The target is the DUF2202 domain-containing protein, from Bacteria.

Target sequence: MKTTQIVLALTVAVVTACSSDDGPTTTTVAVTTEVQAAMTAAIQDEYHAEETYLRVLADFGNTLPFYNVVYAEQRHSASLAALFERRGLPVPVSIWHLNNVPRFASVAAACAGAAGAEVANIALYDNALALTLPTDVRNVLTNNRRASLEKHLPAFEVCR

Starting binder, 80 residues: DEERRRAFEQAVIENKLASLRFVEAVRSEGRDGPDVERAREEQKRAFAEFYAAMRDLTDEEIDRLIERGSEKLRRRLARR

A model of the two together, with the target as the first chain:
Amino acid sequence: MKTTQIVLALTVAVVTACSSDDGPTTTTVAVTTEVQAAMTAAIQDEYHAEETYLRVLADFGNTLPFYNVVYAEQRHSASLAALFERRGLPVPVSIWHLNNVPRFASVAAACAGAAGAEVANIALYDNALALTLPTDVRNVLTNNRRASLEKHLPAFEVCR
Amino acid sequence: DEERRRAFEQAVIENKLASLRFVEAVRSEGRDGPDVERAREEQKRAFAEFYAAMRDLTDEEIDRLIERGSEKLRRRLARR
């Protein structure tokens, strides 16, 4: 008997989508499986960049622009993690380690590799931004893409 | 508020220092060096604090305070 689909209990539970704990007046909008996959790809790419740039710093010392850009990747990862957490979704754990990210023969080679990685990162964000996205998701992806395009890529082009 | 912004700026500095200590441990001792695991754990904890402190700030405040904290740290390290 389906009537009991009870809507009643579900109605109360469903109203949790209007949870009062969503911070500043904005209601968190659920994401589709496709958008969640795009968010996952984005955060793993930021984790990869972070670990790669840490590898470069470990190999060559405190070298610009890597010293500054690695922390920007951490900020990008944190912003993406917040999108998962707001929705009660598990935050993806990085699959990247110092032993499974690229190593380079010189700082100039690392800069060239990093420039290429930033181009790929921008393209990843372009693909995700082509989806229909909740406003908070769109804002984070836009801000992270802007940093890669306007700050990181030029910085690495200078040192390649 | 002012207290939250100050706490976040400090969390930025501590997160950056933890990352630097981890890199230094790896660079001086190798990946399997005696302090590397502890330094990685400290880095993860500092990142968690940075992330937690970030939640209550606007994107503009976050970007501004990261820039301020990073520059403050850079000047501090240069004065050594």
């Amino acid at each position: 008997m389906k009537t009991t689909q009870i809507v009643l209990a579900l109605t109360v539970a469903v109203v949790t989508a209007c949870s009062s704990d969503d911070g500043p007046t904005t209601t968190t909008v659920a994401v589709t499986t496709e958008v969640q996959a795009a968010m996952t790809a984005a955060i793993q790419d930021e984790y990869h960049a972070e670990e790669t740039y840490l590898r470069v710093l470990a190999d060559f010392g405190n070298t610009l622009p890597f010293y500054n850009v690695v922390y920007a990747e951490q900020r990008h990862s944190a912003s993406l993690a917040a999108l998962f957490e707001r929705r009660g979704l598990p935050v993806p754990v990085s699959i990247w380690h110092l032993n499974n990210v690229p190593r380079f023969a010189s700082v100039a080679a690392a800069c060239a590799g990093a420039a290429g990685a930033e181009v790929a990162n921008i393209a990843l964000y372009d693909n995700a931004l082509a989806l229909t996205l909740p406003t908070d998701v769109r804002n984070v992806l836009t801000n992270n893409r802007r940093a890669s395009l306007e700050k990181h890529l030029p910085a690495f082009e200078v040192c390649r | 508020d002012e207290e939250r912004r100050r706490a976040f700026e400090q969390a930025v500095i501590e997160n950056k220092l933890a990352s630097l200590r981890f890199v230094e441990a790896v660079r001086s001792e190798g990946r399997d060096g005696p302090d590397v695991e502890r330094a990685r754990e400290e880095q993860k904890r500092a990142f968690a604090e940075f992330y937690a402190a970030m939640r209550d700030l606007t994107d503009e405040e976050i970007d501004r305070l990261i820039e301020r904290g990073s520059e403050k740290l850079r000047r501090r390290l240069a004065r050594r």

Every structure here, and every verdict of better or worse, comes from computation and not from a measured affinity, so whether any of these designs really binds is unknown.

Were the binder to carry R27V, how would it fare against the target relative to the working design, which for now is the starting one? Worse, by prediction. R27 sits on helix 1, where its side chain hydrogen-bonds to the backbone of the target's A58 and rests against G61. Valine is short and has nothing to hydrogen-bond with, which probably explains the drop. The model finds no trustworthy placement for the variant, so the working design stays as it is.

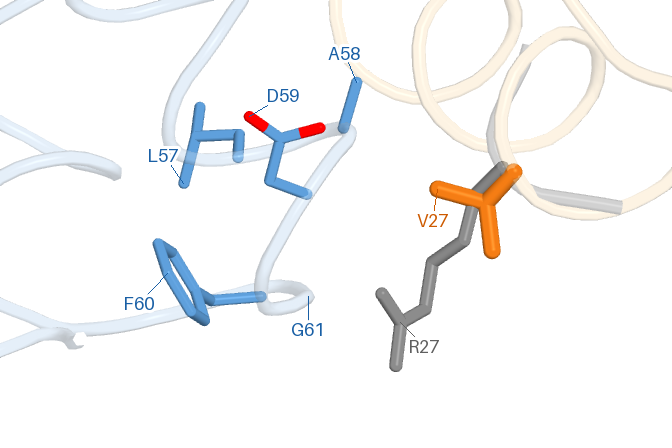
R27V laid onto the earlier design's pose, with the old side chain in gray, the new one in orange and the target's L57, A58, D59, F60 and G61 in blue. Here and below, any dashes link polar atoms that lie close in one sampled model; the text counts only contacts that most of the models share.

Does R74E do anything to binding at all? Yes, it is predicted to strengthen it, and by a large margin. On helix 3, R74 has no lasting contact with the target; E74 hydrogen-bonds to the target's Y67 and packs against it. A carboxylate is a natural partner for a tyrosine hydroxyl, a likely part of the gain. Elsewhere the binder's F47 now reaches the target's Y47 and Q43 bonds to E50, while Y51 gives up its hydrogen bond to E85. R74E is kept, and the working design now carries it.

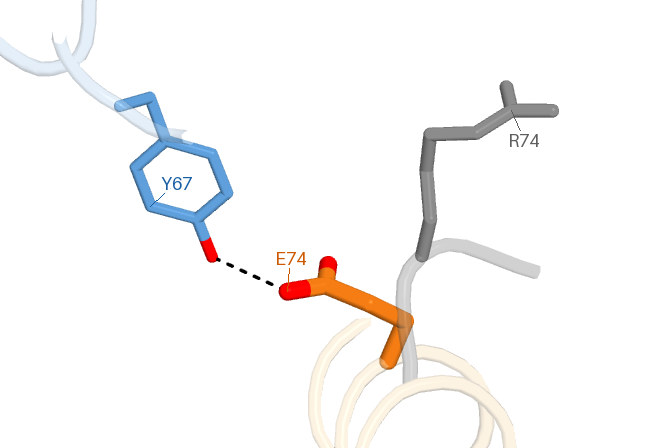
R74E beside the target's Y67.

Would M54A leave the binder binding the target any differently from this new working design? Yes, far more weakly, the prediction says. M54 lies on helix 2 and packs on the target's A78. Alanine keeps the greasy character but loses most of the length, so it probably falls short of that surface. No reliable pose comes out for the variant, and M54 stays.

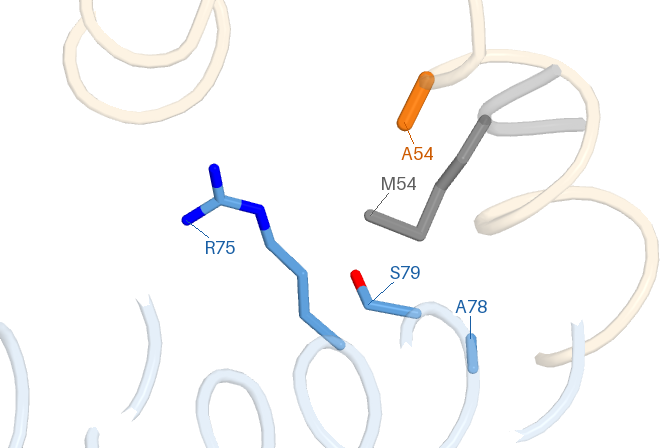
M54A near the target's R75, A78 and S79.

Is the S19N + V26I + M54I + I66M variant a poorer binder of the target than the working design? Yes, a much poorer one, as modelled. Yet much survives: N19 still hydrogen-bonds to the target's Q74, and I26 still packs on A58 and L98. M66 moves from R75 to Y71, and I54 has no steady contact where M54 touched A78. Since shortening M54 alone was costly, M54I is a reasonable suspect, but four edits arrive together and none can be blamed outright. All four are dropped.

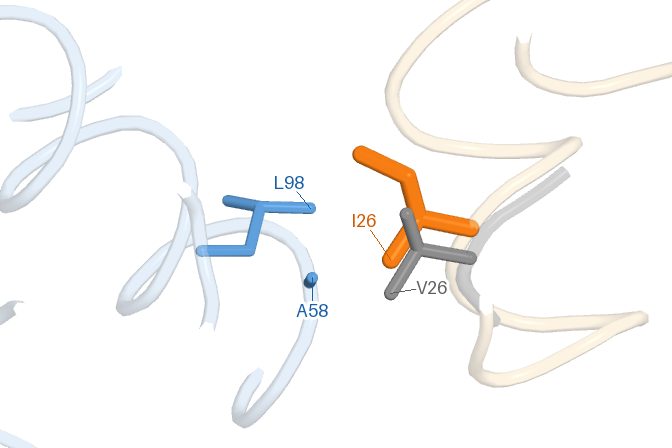
V26I, one of the four edits, beside the target's A58 and L98.

Suppose we are deciding whether to order the V26Q + Y51L + M54A + E74R variant: is it expected to bind better or worse than the working design? Much worse. M54A has already lost on its own, and E74R undoes the edit that brought the hydrogen bond to the target's Y67. Those two could account for the fall. What V26Q and Y51L add is unclear, though V26 was packing on A58 and L98, and Y51 on A78, A81, E85 and V91. The variant's own pose is too uncertain to read, and nothing is carried forward.

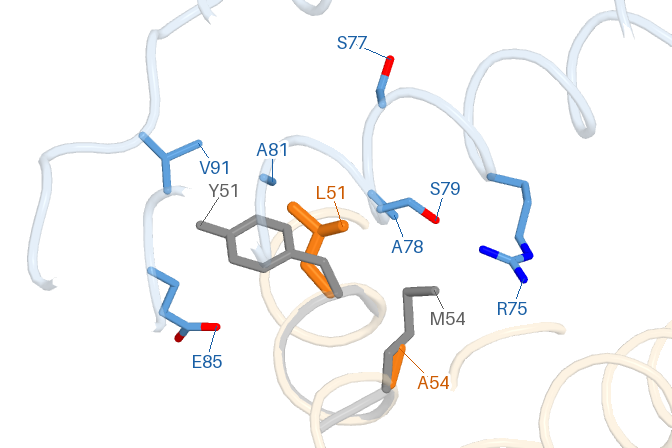
Y51L and M54A laid onto the earlier design's pose, near the target's R75, S77, A78, S79, A81, E85 and V91.

How should we label R27A + R40Q + F47N + A52K: gain, loss or neutral? Loss, and a large one, by prediction. R40 on helix 2 holds a salt bridge with the target's E51, which uncharged glutamine cannot make. F47 lies across the target's Y47, Q74, S77 and A78, and asparagine is smaller and polar. R27 anchors to the backbone of L57 and A58, beyond alanine's reach. Only A52, which hardly meets E85, had little to lose. The round cannot say which edit matters most, and the working design is unchanged.

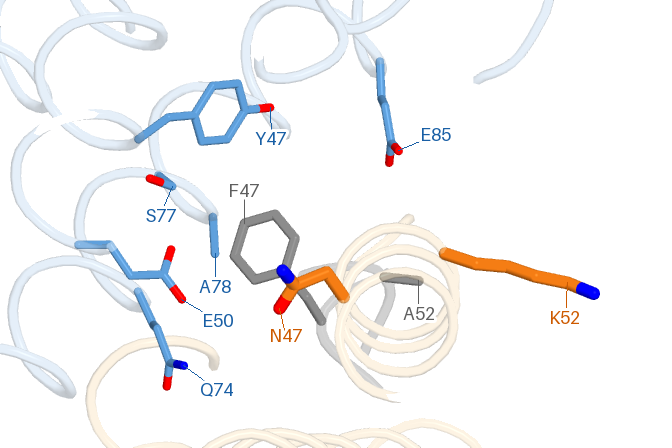
F47N and A52K near the target's Y47, E50, Q74, S77, A78 and E85.

Were the binder to carry D59F, how would it fare against the target relative to the working design? About the same, the model expects. At the start of helix 3, D59 pairs its negative charge with the target's R75. Phenylalanine gives that up and packs on N139, V140 and N143 instead. The new packing may roughly repay the lost salt bridge. With no clear advantage, D59 stays.

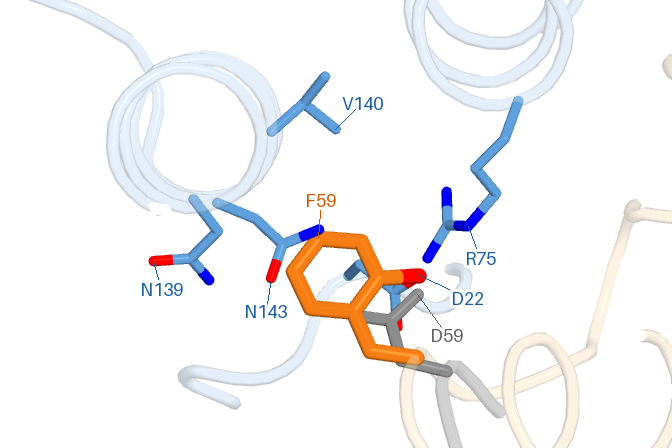
D59F near the target's D22, R75, N139, V140 and N143.

Does M54F do anything to binding at all? Yes, it is predicted to weaken it badly. Alanine was too small here, so would a bigger greasy side chain do better? It does not: the model loses confidence in how the binder sits. Phenylalanine is bulkier and more rigid than methionine, and may simply fit poorly against the target's A78. M54 remains in the working design.

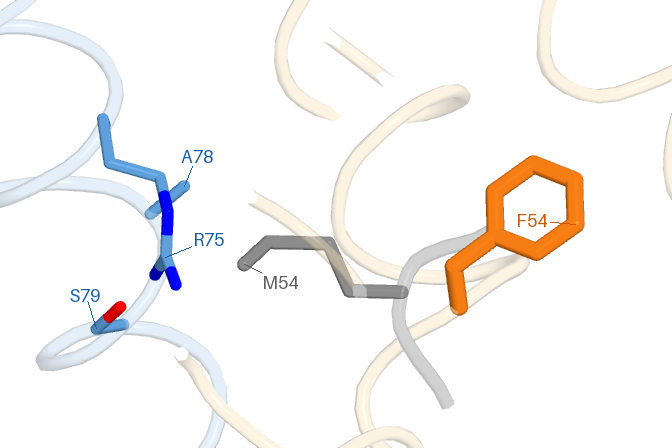
M54F laid onto the earlier design's pose, near the target's R75, A78 and S79.

Would R27L leave the binder binding the target any differently from the working design? Yes, far more weakly, by prediction. Leucine is longer than the valine of the first round, but it shares the same lack: no polar group to replace arginine's hydrogen bonds to the backbone of the target's L57 and A58. That is the likeliest reason, although the variant has no dependable pose to confirm it. R27 is retained.

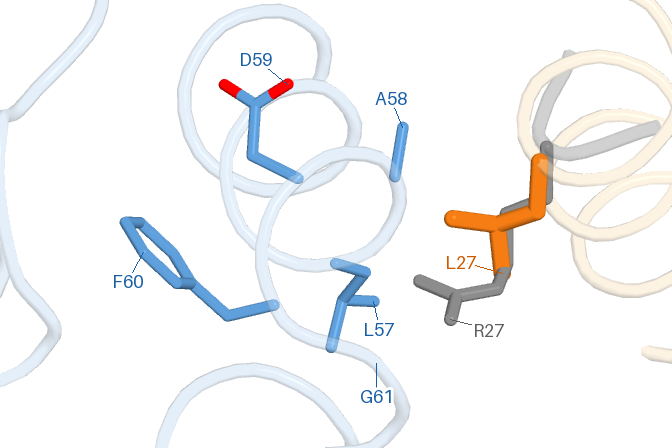
R27L near the target's L57, A58, D59, F60 and G61.

Is the K16M + F47I + R55H + E74V variant a poorer binder of the target than the working design? Yes, much poorer, as computed. E74V removes the hydrogen bond to the target's Y67, and F47I swaps a flat ring for a smaller branched chain where F47 spans Y47, Q74, S77 and A78. K16 packs on Y71, while R55 only grazes E85. Any of these might contribute, and this round cannot separate them. None is adopted.

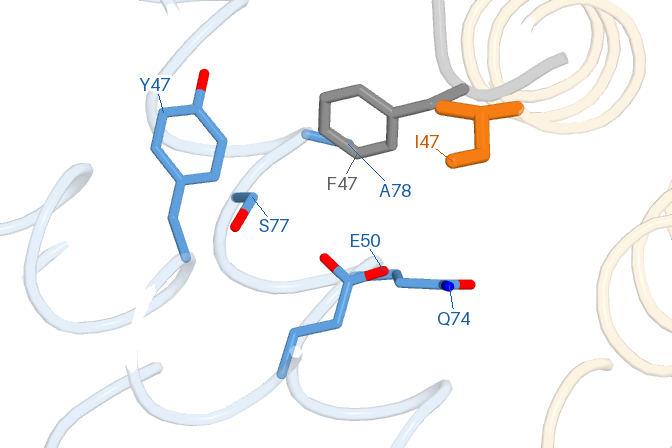
F47I near the target's Y47, E50, Q74, S77 and A78.

Suppose we are deciding whether to order the K16R variant: should it bind better or worse than the working design? Neither; it is predicted to be about the same. On helix 1, K16 packs on the target's Y71 and also hydrogen-bonds to it through its own backbone. R16 keeps the packing but not that backbone bond. Both side chains are long and positively charged, which probably explains the small effect. The working design keeps K16.

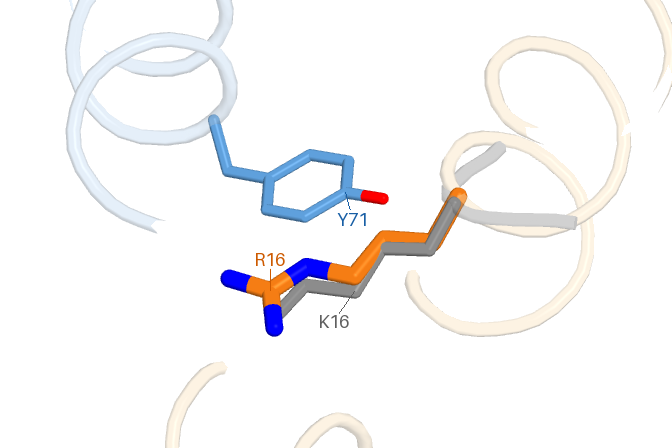
K16R beside the target's Y71.

How should we label E74V: gain, loss or neutral? Loss, and a large one, by prediction. This time the edit stands alone, so the cost belongs to position 74. Valine cannot hydrogen-bond to the target's Y67 through its side chain, and losing that bond is the probable reason. The model offers no confident arrangement for the variant, and E74 stays.

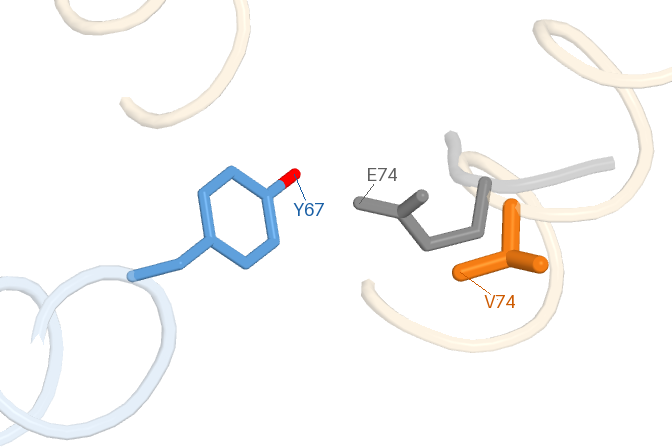
E74V beside the target's Y67.

Were the binder to carry L20Y + V26I + R27Q + F47Q, how would it fare against the target relative to the working design? Far worse, the model predicts. R27 has now been replaced in several losing variants, twice on its own, so R27Q is a fair suspect. F47Q also puts a polar chain where an aromatic ring packed on four target residues, and L20Y alters a contact with Y67. Their shares cannot be told apart, and all four edits are set aside.

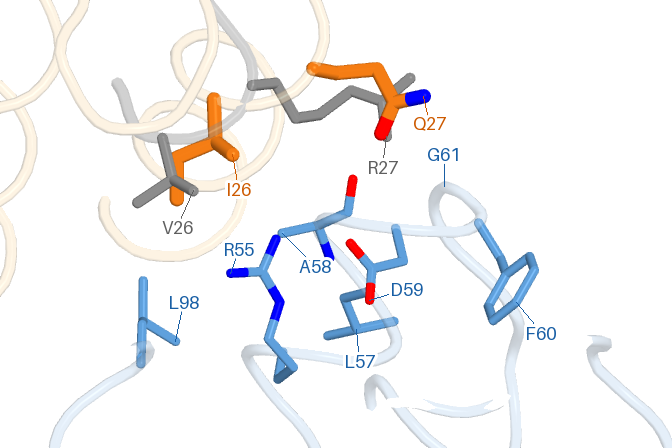
R27Q and V26I near the target's R55, L57, A58, D59, F60, G61 and L98.

Does I62V do anything to binding at all? Not really; it is predicted to be neutral. I62 on helix 3 packs on the target's R75, and V62 does too. The two side chains are both greasy and branched, differing by one carbon, so a small effect is unsurprising. M54 also gains a touch on S79. The working design keeps I62.

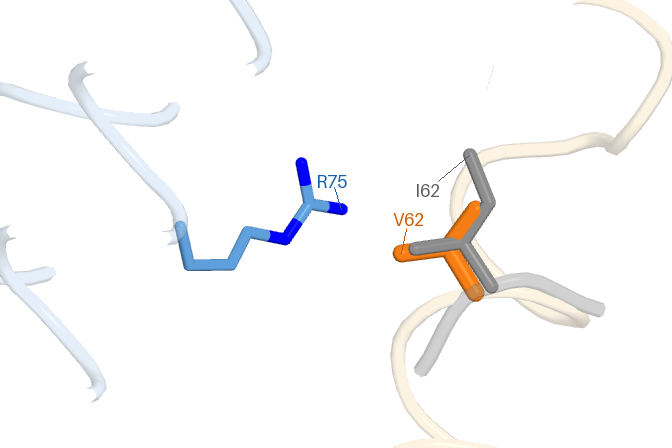
I62V beside the target's R75.

Would S19T leave the binder binding the target any differently from the working design? No, essentially no differently, by prediction. Threonine on helix 1 keeps serine's hydrogen bond to the target's Q74, and its extra methyl probably helps it pack on Y71. Against that, V23 loses its contact with A58, and Q43 its hydrogen bond to E50. These changes may cancel out. S19 stays for now.

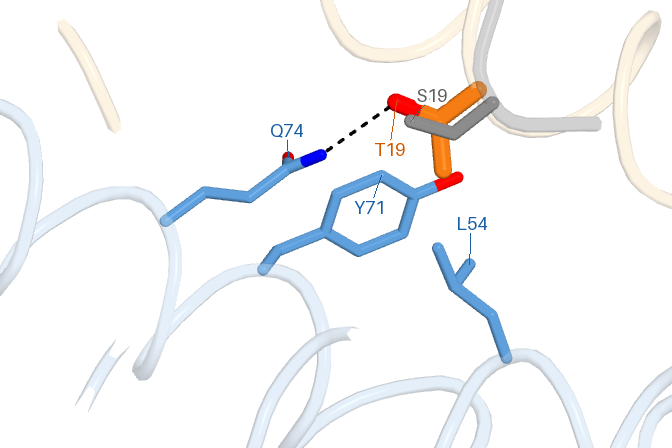
S19T near the target's L54, Y71 and Q74.

Is the R27K + R31L + R40E + A52L variant a poorer binder of the target than the working design? Yes, a much poorer one, the prediction says. R40E stands out: it sets a negative charge where R40 paired with the target's E51, so attraction probably becomes repulsion. R27K keeps the positive charge but not arginine's shape, and R31L gives up a hydrogen bond to N99. With no clear pose and four edits at once, the blame stays shared, and the working design stands.

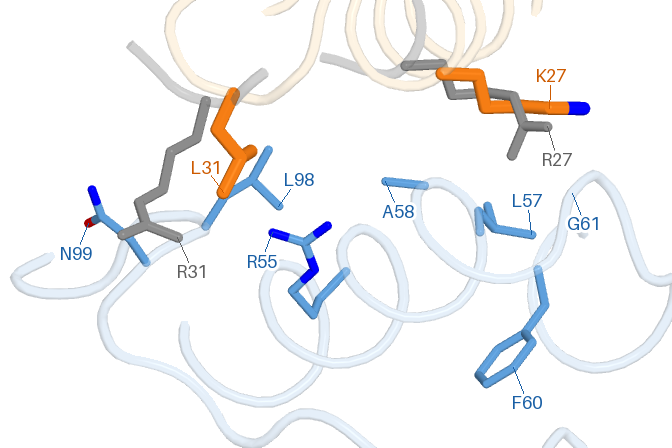
R31L and R27K near the target's R55, L57, A58, F60, G61, L98 and N99.

Suppose we are deciding whether to order the L20H variant: is it expected to bind better or worse than the working design? Much worse. L20 is on helix 1 and packs on the target's Y67. Histidine brings a ring and some polarity to the same place, yet the model cannot settle on a pose. The contacts show what is lost but not why histidine fails to replace it. L20 remains.

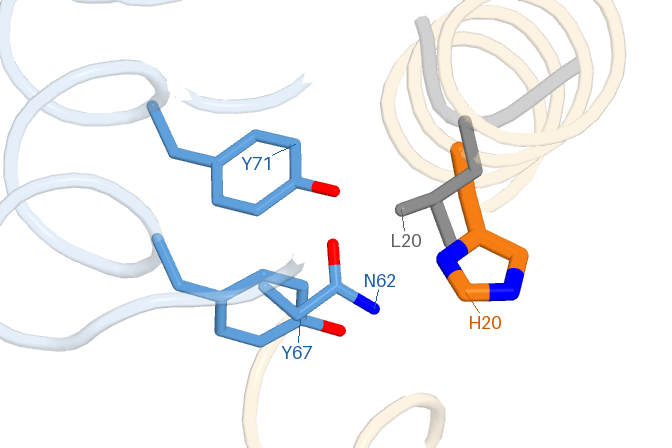
L20H near the target's N62, Y67 and Y71.

How should we label K16M + R31K + F50N + A52L: gain, loss or neutral? Loss, by prediction, though not among the largest. M16 still packs on the target's Y71, and K31 still touches N99 but no longer L98. N50 drops the contact F50 made with A78, plausibly because it is smaller and polar, and L52 finds nothing steady. The whole binder also shifts, costing N15 its hydrogen bond to Q74. No single edit can be held responsible, and none is kept.

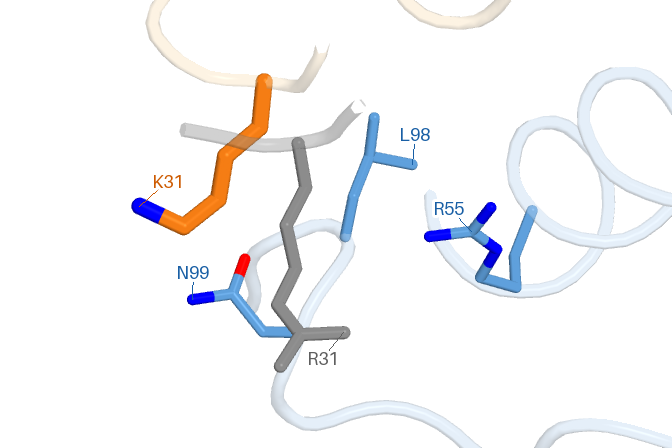
R31K near the target's R55, L98 and N99.

Were the binder to carry K16R + S19T + L20Q + R31D, how would it fare against the target relative to the working design? Better, the model predicts, and clearly so. K16R and S19T were each neutral alone, so the gain probably involves L20Q, R31D or the combination. Q20 exchanges packing on the target's Y67 for hydrogen bonds to Y67 and Y71. R31 sat close to two like charges, R55 and R103; D31 forms a salt bridge with R55, turning probable repulsion into attraction. No variant separates these two edits. All four are adopted.

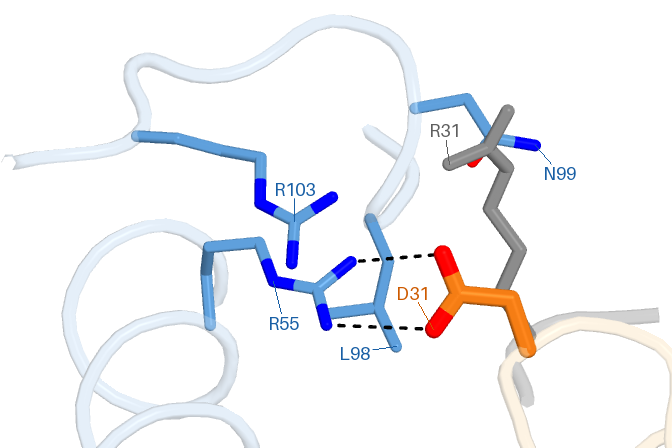
R31D near the target's R55, L98, N99 and R103.

This last working design is the best overall, predicted to be far better than the start. It carries K16R + S19T + L20Q + R31D + R74E.

Final binder: DEERRRAFEQAVIENRLATQRFVEAVRSEGDDGPDVERAREEQKRAFAEFYAAMRDLTDEEIDRLIERGSEKLERRLARR

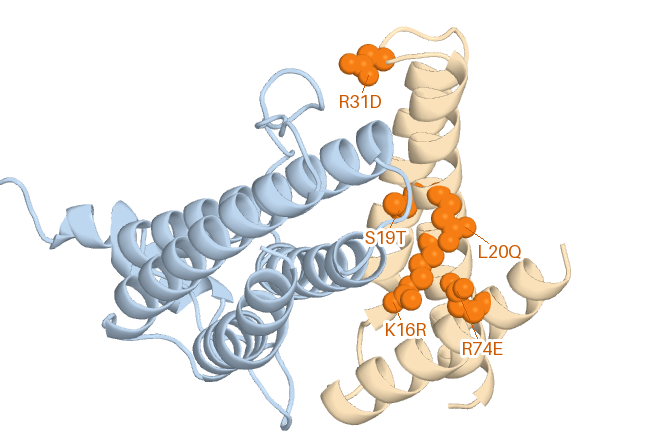
The whole final complex, target in pale blue and binder in pale orange, with the side chains that differ from the start shown as orange spheres.

So what does this target want from a binder? The predictions favor arginine at 27, reaching the backbone of the target's L57 and A58: valine and leucine each lose alone, and alanine, glutamine and lysine appear only in losing combinations. They favor methionine at 54 against A78, since alanine is too small and phenylalanine also fails. At 74 they favor glutamate, which can hydrogen-bond to Y67, over valine or arginine.

Charge should answer charge. An acid at 31 suits the target's R55, though that rests on a combined round, and arginine at 40 suits E51, where glutamine and glutamate appear only among shared losses. Position 20 accepts leucine or, within the winning combination, glutamine, but not histidine. The aromatic F47, F50 and Y51 cover the stretch around A78; every replacement tried there came in a losing group, so keeping them is prudent but not proven.

Other positions are more forgiving. Lysine or arginine serves at 16, serine or threonine at 19, isoleucine or valine at 62, and aspartate or phenylalanine at 59. What the predictions advise against is removing the hydrogen bonds at 27 or 74, resizing M54, or placing a charge beside its like.